Interviewer: A tyrosine on one of the target's helices meets the binder's third helix. The target is a putative pre-16S rRNA nuclease from Eubacteriales: MIILGIDLGKARTGVAVCDRAEMLASPLCVIHERSKERLLERIAQLSEERRAEQIALGLPKNMDGSEGESAQNAREFGALLQEKTGLPVAFVDERGTTVTAHGYLNQTDVRGKKRKAVVDSVAAVIILQNYLDYRRNCL

The starting minibinder has 69 residues: REEVARHYLRLYRRLRRRGASRREAARYANLFLRLVEQVERREPADDEVYAAIGYVLIALYVRRRRRLQ

Co-folded model of the target and the binder:
């Protein structure tokens, strides 16, 4: 199954993709867009171009498992995205795993603008890879 | 340029020593190149960035390997 992974952000949204083998997630692009409507259109276009069959969307829960405003925004965006694309949207819990971009980068010396660029590039890949690993183990 | 190639080969070799097949190690090393390319669209990358991406990918490989049990 070809799956897109989405790291939703206010100004920048990361996109990753896998092949039908579901082995390893790969970066696709970073979308620089503040408009929710235009972002939805861009993701829908990417999903058609790549022949995606599902979308995995990051769900930024609070560390205690509760859902704040960011998680609610992601769920709302996911509903709109499913409506626009017709594709199922799976939510990927971003807390509590040791495989998060920020968690790994805290073990490095990368800071500032360099850190932000690395995070923007790897976050969607990690979200999608976590979902692929979940599918193999639990589905 | 030469820094990128050095980190590519280092990542490949580290994964091979951890038991990755040639095909799997190459997949991660190619993922490293794609991530570097994407980062460089925003900021000039350097040895520190290459090492950080390499670290993230090794950590990802280790975690995935444990989940395959």
């Amino acid at each position: 199954m070809i799956i897109l992974g989405i790291d939703l952000g206010k100004a920048r949204t990361g996109v990753a993709v896998c092949d039908r083998a579901e082995m390893l997630a790969s970066p696709l692009c970073v979308i620089h867009e503040r408009s929710k409507e235009r972002l939805l259109e861009r993701i829908a276009q990417l999903s058609e171009e790549r022949r995606a069959e599902q979308i995995a969307l990051g769900l930024p829960k609070n560390m205690d498992g509760s859902e704040g405003e960011s998680a609610q925004n992601a769920r709302e965006f996911g509903a709109l995205l499913q409506e626009k694309t017709g594709l199922p949207v799976a939510f990927v819990d971003e807390r509590g795993t040791t495989v998060t971009a920020h968690g790994y980068l805290n073990q490095t010396d990368v800071r500032g603008k360099k850190r932000k660029a690395v995070v923007d590039s790897v976050a969607a890949v990690i979200i999608l890879q976590n979902y692929l690993d979940y599918r193999r183990n639990c589905l | 340029r030469e820094e990128v190639a050095r980190h590519y080969l280092r990542l490949y070799r580290r994964l091979r020593r951890r038991g990755a097949s040639r095909r799997e190690a190459a997949r991660y090393a190619n993922l490293f190149l794609r991530l570097v390319e994407q980062v460089e669209r925003r900021e000039p990358a350097d040895d520190e960035v290459y090492a950080a991406i390499g670290y993230v990918l090794i950590a990802l490989y280790v975690r995935r390997r444990r989940r395959l049990q």

How do they fit together?

Designer: That tyrosine is Tyr104. Binder helix 3 runs past it, while helix 2 covers the target's Pro27 strand and the helix bearing Ala117 and Ser121. All the complexes are models, and every outcome is predicted from them rather than measured.

Interviewer: The first round is Ala52Tyr + Ala59Ser, in binder helix 3. Ala52 touches target Thr108 and Val110, and Ala59 touches Tyr104. What happens?

Designer: Predicted binding is reduced, so the starting design remains the incumbent, our best so far. Tyr52 reaches target Ala101, Tyr104, Leu105 and Val118 instead, while Ser59 loses Tyr104. The bulky ring may shift the helix, or serine may suit the aromatic surface poorly.

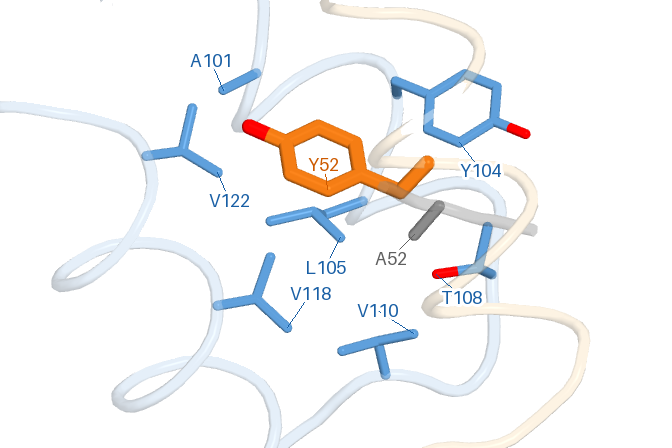
Ala52Tyr near target Tyr104, Leu105 and Thr108, with the old side chain gray, the new one orange and target residues blue. Each close-up shows one of several predicted models, with close polar atoms joined by dashes; a bond that most other predictions lack is treated as absent in the text.

Interviewer: What about Arg27Val + Leu31Lys in helix 2? Arg27 rests against target Met23, and Leu31 against Leu24 and Pro27.

Designer: It ranks worse. Val27 meets target Leu24, while Lys31 keeps leucine's partners and hydrogen-bonds to Ser26 and the Ala25 backbone. Those bonds may not repay the cost of placing a charge on a greasy patch.

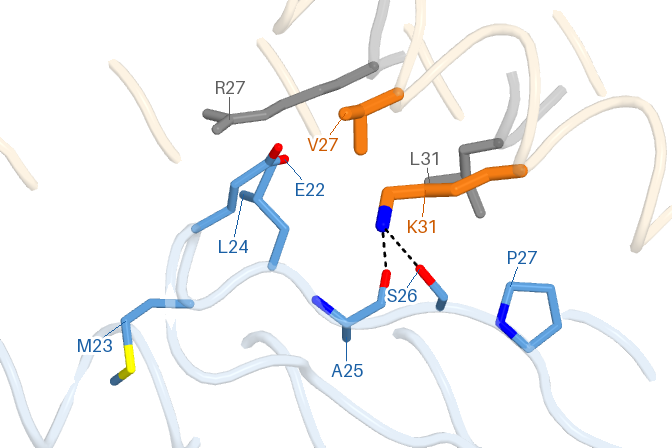
Arg27Val + Leu31Lys beside target Met23, Leu24 and Pro27.

Interviewer: And Gln38Val + Arg67Lys? Gln38, in helix 2, touches target Cys29, Val30 and Ser121. Arg67, in helix 3, grazes Asn130, Asp133 and Asn137.

Designer: Predicted binding is improved, and both mutations carry forward. Val38 sits against target Pro27, Cys29 and Ser121, while Lys67 has no lasting partner. Elsewhere, binder Arg63 gains a hydrogen bond to target Thr100, and binder Arg42 loses its salt bridge to Asp120. A compact hydrophobic residue probably suits the strand, though valine's effect isn't isolated.

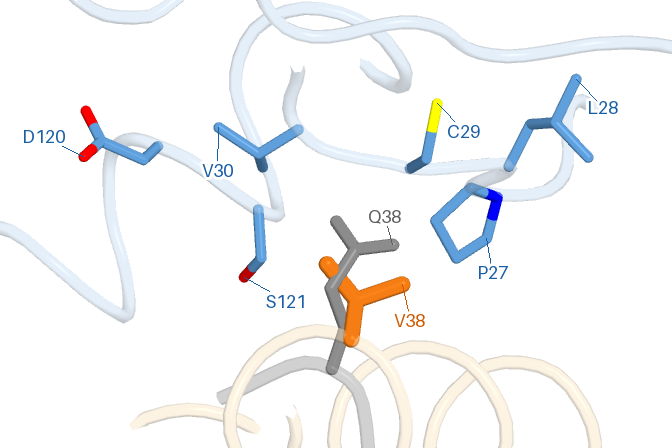
Gln38Val among target Pro27, Cys29, Val30 and Ser121.

Interviewer: Next is Arg42Gln + Lys67Arg. Arg42, at the end of helix 2, now touches and hydrogen-bonds to target His32, and Lys67 is free.

Designer: This ranks better and becomes the incumbent. Gln42 lies against target Val30 and Ala117 and hydrogen-bonds to Ser121, while the restored Arg67 bonds to Asn130. The shorter, neutral glutamine may fit better between strand and helix, but either mutation could contribute.

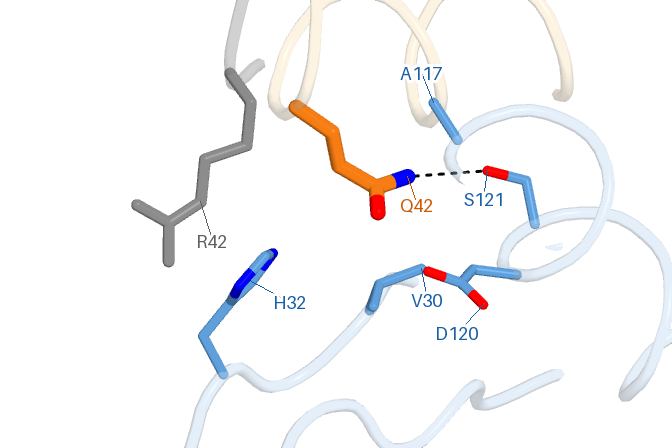
Arg42Gln with target Val30, His32, Ala117 and Ser121.

Interviewer: How does Leu31Val + Glu43Arg fare? Leu31 now touches target Ser26 and Pro27, and Glu43, in the loop after helix 2, touches Lys113 and Ala117.

Designer: Predicted binding is essentially unchanged, and a tie leaves the incumbent in place. Val31 meets target Leu24 and Ser26, and Arg43 keeps glutamate's neighbors. That suggests the loop contact depends little on charge.

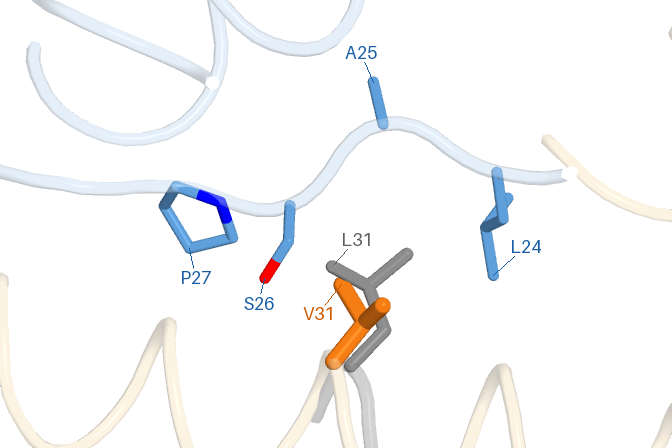
Leu31Val beside target Leu24, Ser26 and Pro27.

Interviewer: Arg65Lys changes a helix 3 residue with no regular partner on the target. Does it matter?

Designer: It ranks about the same. Lysine also stays clear of the target and keeps the positive charge, so the interface probably sees little difference.

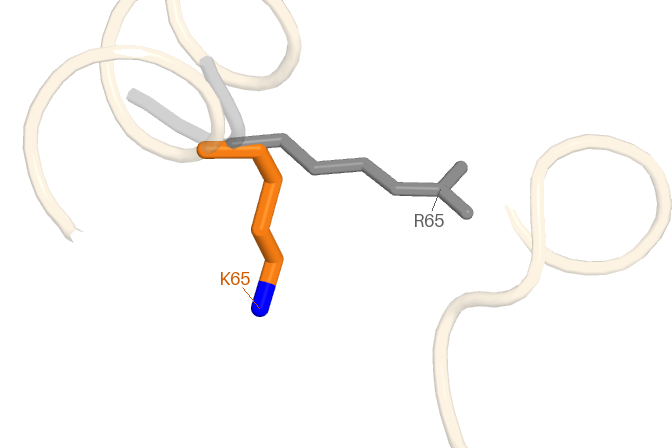
Arg65Lys, with no target residue near enough to draw.

Interviewer: Leu57Val is also in helix 3, at another position without a regular partner. What does it do?

Designer: Predicted binding is improved, and Val57 is kept. It makes no stable contact itself, but binder Leu60 now reaches target Tyr104, and binder Arg63 and Arg64 hydrogen-bond to Asn130 and the Met23 backbone, respectively. The smaller side chain may let the helix settle differently, an indirect effect that I can only infer.

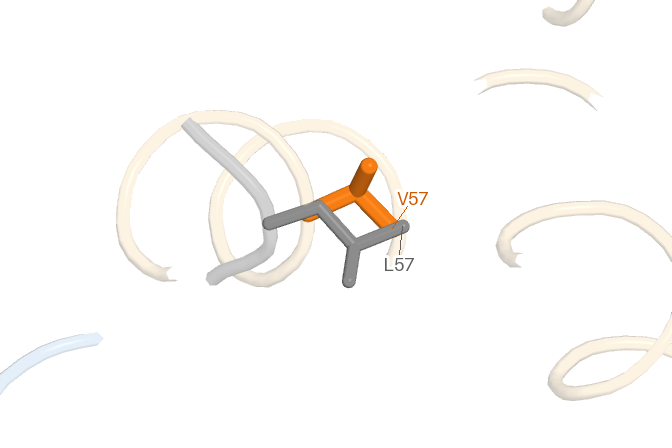
Leu57Val, with no target residue within drawing distance.

Interviewer: Then Val38Glu + Gln42Ser. Val38 touches target Pro27, Cys29 and Ser121. Gln42 touches Val30 and Ala117, bonding to Ser121 and now the Ala117 backbone.

Designer: The pair ranks worse. Glu38 keeps valine's neighbors and adds target Val30, including a backbone hydrogen bond, but Ser42 only brushes Ala117. Serine is probably too short to span the gap, and partly burying glutamate may cost something too.

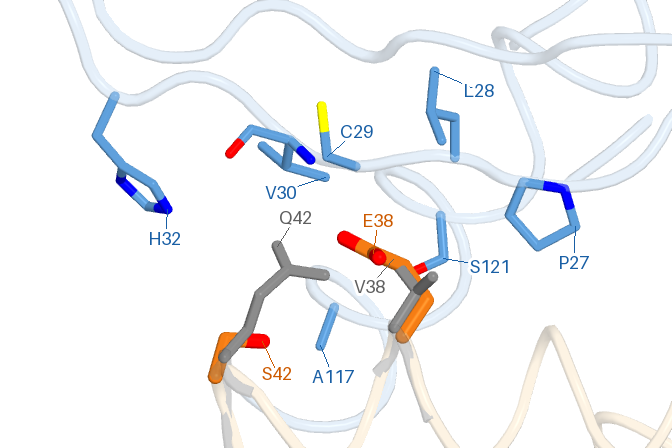
Val38Glu + Gln42Ser near target Pro27, Val30, Ala117 and Ser121.

Interviewer: What of Tyr55Leu, in helix 3, where the tyrosine leans on target Thr108?

Designer: Predicted binding holds about level. Leucine hardly reaches Thr108, which suggests the ring's contact there contributes little.

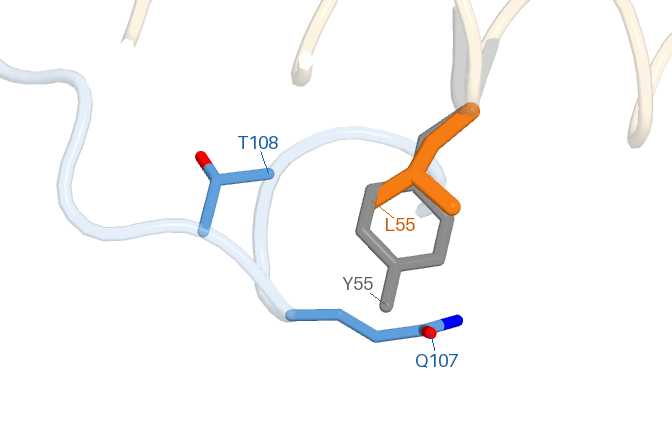
Tyr55Leu next to target Gln107 and Thr108.

Interviewer: And Glu48Arg + Ala51Arg, early in helix 3? Glu48 touches target Val110 and the similarly charged Asp109, while Ala51 has no steady partner.

Designer: The ranking hardly moves. Arg48 touches target Asp109 without the repulsion, and Arg51 stays free. Target Lys114 gains a hydrogen bond to the binder's Pro44 backbone but loses its salt bridge to binder Asp46, so gains and losses may cancel.

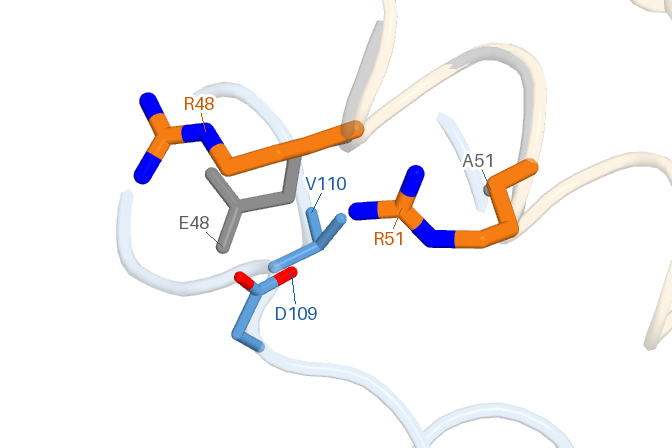
Glu48Arg + Ala51Arg near target Asp109 and Val110.

Interviewer: What about Ala51Arg alone, replacing that unengaged alanine?

Designer: Predicted binding is effectively unchanged. Even a long arginine finds no lasting partner, so the position appears to lie outside the working interface.

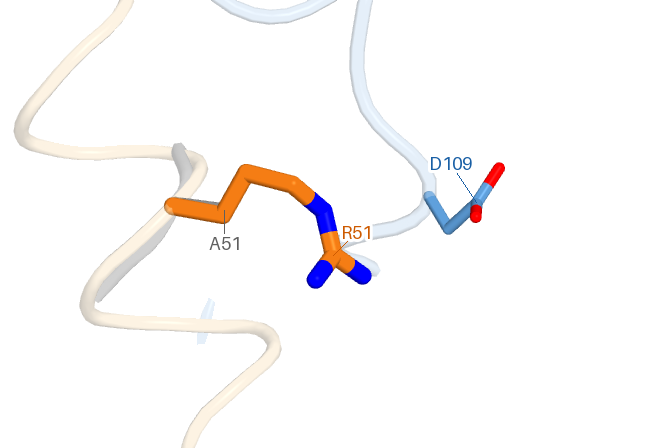
Ala51Arg with target Asp109.

Interviewer: Now Arg27Ala + Arg64His. Arg27 touches target Met23. Arg64 bonds to the Met23 backbone, touches Gln129 and forms a salt bridge with Asp133, close to the target's positive Arg136.

Designer: It ranks alongside the incumbent. Ala27 only skims target Leu24, and His64 has just faint contact with arginine's former partners. These peripheral interactions may be worth little because water competes for them, and easing the repulsion from Arg136 could offset their loss.

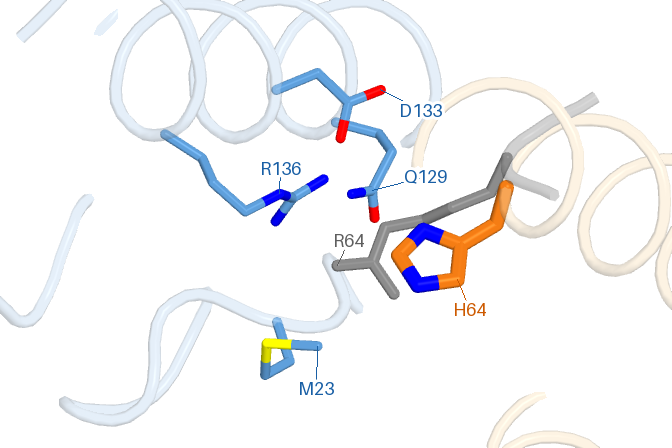
Arg64His among target Met23, Gln129, Asp133 and Arg136.

Interviewer: How about Leu31Gln + Arg67Tyr? In the incumbent, Leu31 covers target Leu24 and Pro27, and Arg67 forms a salt bridge with Asp133.

Designer: There is no real change in predicted binding. Gln31 keeps target Leu24 and bonds to the Ala25 backbone, while Tyr67 just grazes Asn137. Position 31 seems to accept a neutral polar residue, and the salt bridge looks dispensable.

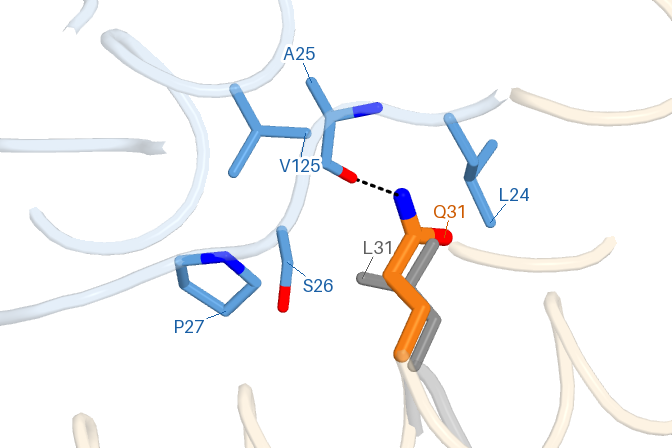
Leu31Gln beside target Leu24, Ala25 and Pro27.

Interviewer: What happens with Arg27Ala + Glu48Arg? The old residues touch target Met23 at one end of the site, and Asp109 and Val110 at the other.

Designer: That ranks about the same. Both new side chains make only glancing contact, and target Lys114 again trades binder Asp46 for the Pro44 backbone. Neither mutated position appears to carry much of the interface.

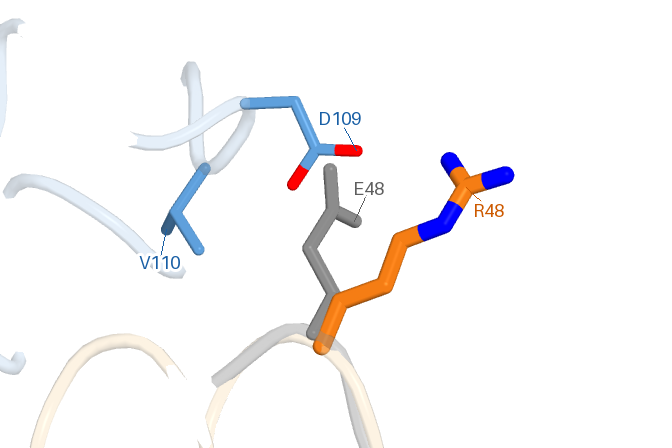
Glu48Arg near target Asp109 and Val110.

Interviewer: And Arg64His alone, replacing the arginine that reaches target Met23, Gln129 and Asp133?

Designer: Predicted binding stays much as it was. Histidine scarcely reaches those residues, while binder Arg67 adds contact with target Asp133. That neighbor may compensate, or Arg64 may simply matter little.

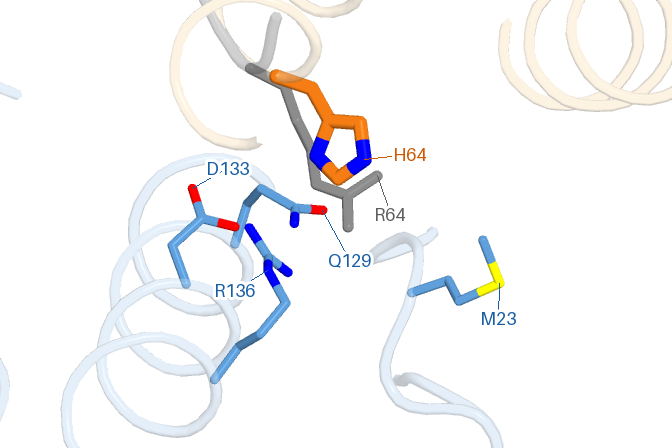
Arg64His with target Met23, Gln129, Asp133 and Arg136.

Interviewer: Next comes Val39Leu + Ala59Ser. Val39, in helix 2, sits against target Ala117 and Val118, and Ala59 against Tyr104.

Designer: Predicted binding is reduced. Both new residues keep those partners, but binder Val38 loses target Ser121, and binder Gln42 loses Ala117 while gaining a bond to His32. The larger leucine may push helix 2 out of place. However, Ala59Ser has now appeared in two losing pairs and could share the blame.

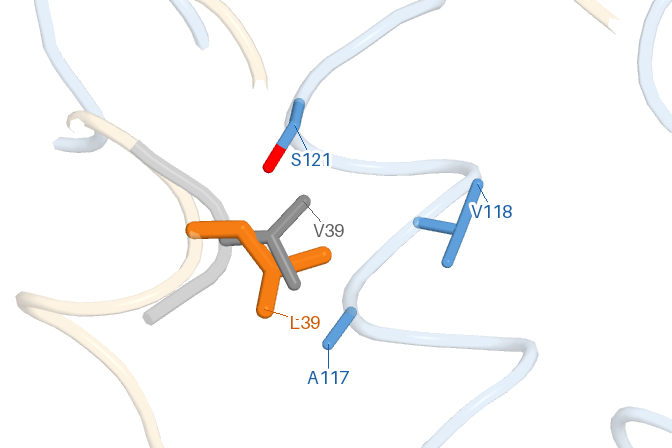
Val39Leu by target Ala117, Val118 and Ser121.

Interviewer: What about Gln42Lys + Glu43Lys? Gln42 spans target Val30, Ala117 and Ser121, and Glu43 touches Lys113 and Ala117.

Designer: It ranks worse. Neither lysine holds on to the target, and binder Val39 loses target Val118. The added positive charge may be repelled by target Lys113 and Lys114. Since arginine is tolerated at 43, I suspect position 42 more.

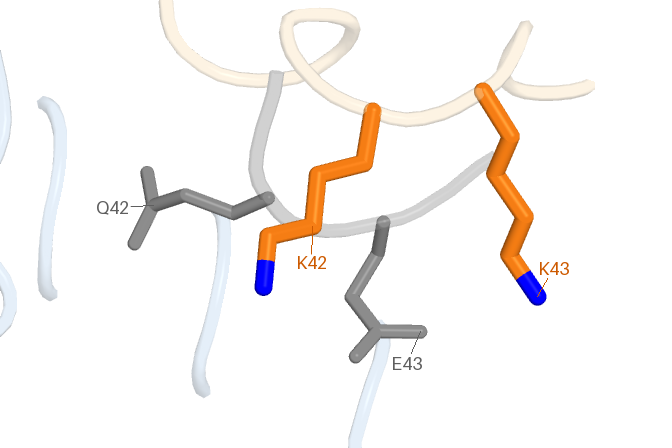
Gln42Lys + Glu43Lys, with the old binder laid onto the new pose and no target residue near enough to draw.

Interviewer: And Leu35Phe + Gln42Ile? Leu35, in helix 2, meets target Pro27, Ser121 and Val122, while Gln42 touches Val30 and bonds to Ala117 and Ser121.

Designer: Predicted binding is about unchanged. Phe35 keeps leucine's partners and adds target Val125. Ile42 touches Val30 and Ala117 without the hydrogen bonds. Filling that space may be enough, or phenylalanine may make up for the lost bonds.

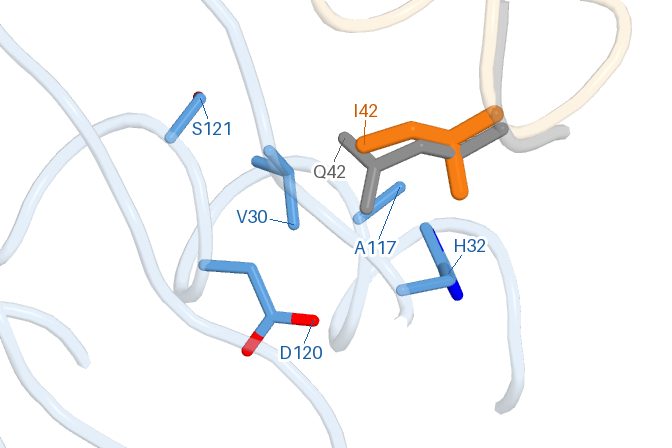
Gln42Ile among target Val30, Ala117 and Ser121.

Interviewer: How does Val56Ile do? This helix 3 valine nestles against target Tyr104, Leu105 and Val122.

Designer: It ranks roughly level. Isoleucine keeps the same partners, although binder Ala52 loses target Val110, which binder Val49 picks up, and binder Leu60 loses Tyr104. The patch seems to accommodate the extra carbon without rewarding it.

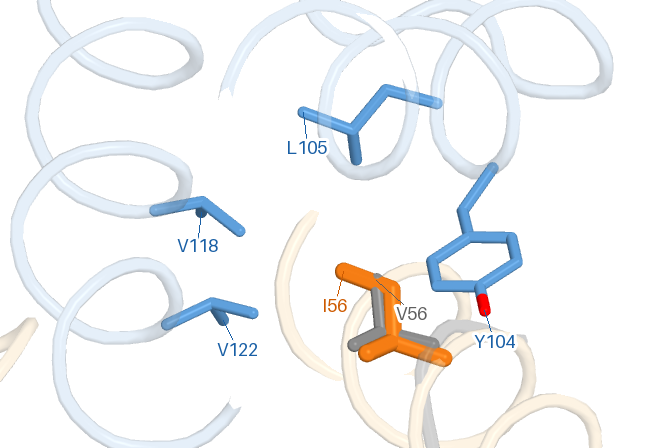
Val56Ile against target Tyr104, Leu105 and Val122.

Interviewer: Which design is best overall?

Designer: The one carrying Gln38Val + Arg42Gln + Leu57Val, with position 67 back to arginine. It ranks far better than the start, and its interface is confidently predicted. Its sequence is: REEVARHYLRLYRRLRRRGASRREAARYANLFLRLVEVVERQEPADDEVYAAIGYVVIALYVRRRRRLQ

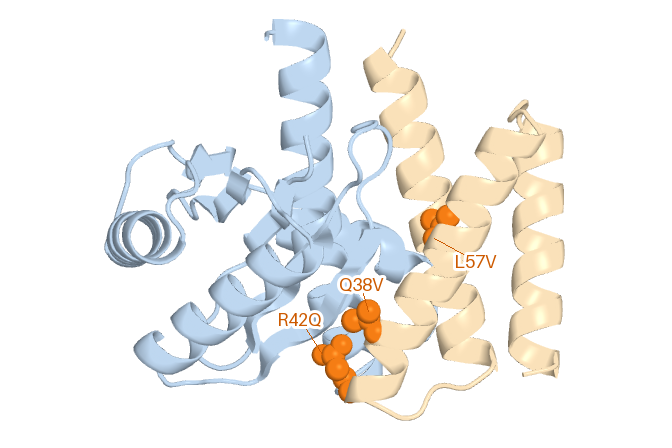
The final complex, with the target pale blue, the binder pale orange and side chains that differ from the start as orange spheres.

Interviewer: So what does this target want from a binder?

Designer: The predictions favor a closely fitted, mostly hydrophobic face on two helices. On helix 2, Leu31, Leu35 and Val38 surround target Pro27, and Val39 covers Ala117 and Val118. Position 42 does best with a neutral side chain that reaches both target Val30 and Ala117: glutamine, or isoleucine when paired with Phe35.

On helix 3, they favor valine or isoleucine at 56 against target Tyr104, Leu105 and Val122, flanked by small alanines at 52 and 59 and by Leu60. Valine is preferred to leucine at 57, away from the contact face. The charged residues at 27, 48, 64 and 67 look more replaceable.

Interviewer: And what should a design avoid?

Designer: The designs that rank worse put charge at binder positions 31, 38 or 42, extra bulk at 39 or 52, or serine at 42 or 59. Those mutations all come in pairs, so each warning is tentative. A new hydrogen bond is no guarantee of better predicted binding, especially when it brings a charge onto the hydrophobic face.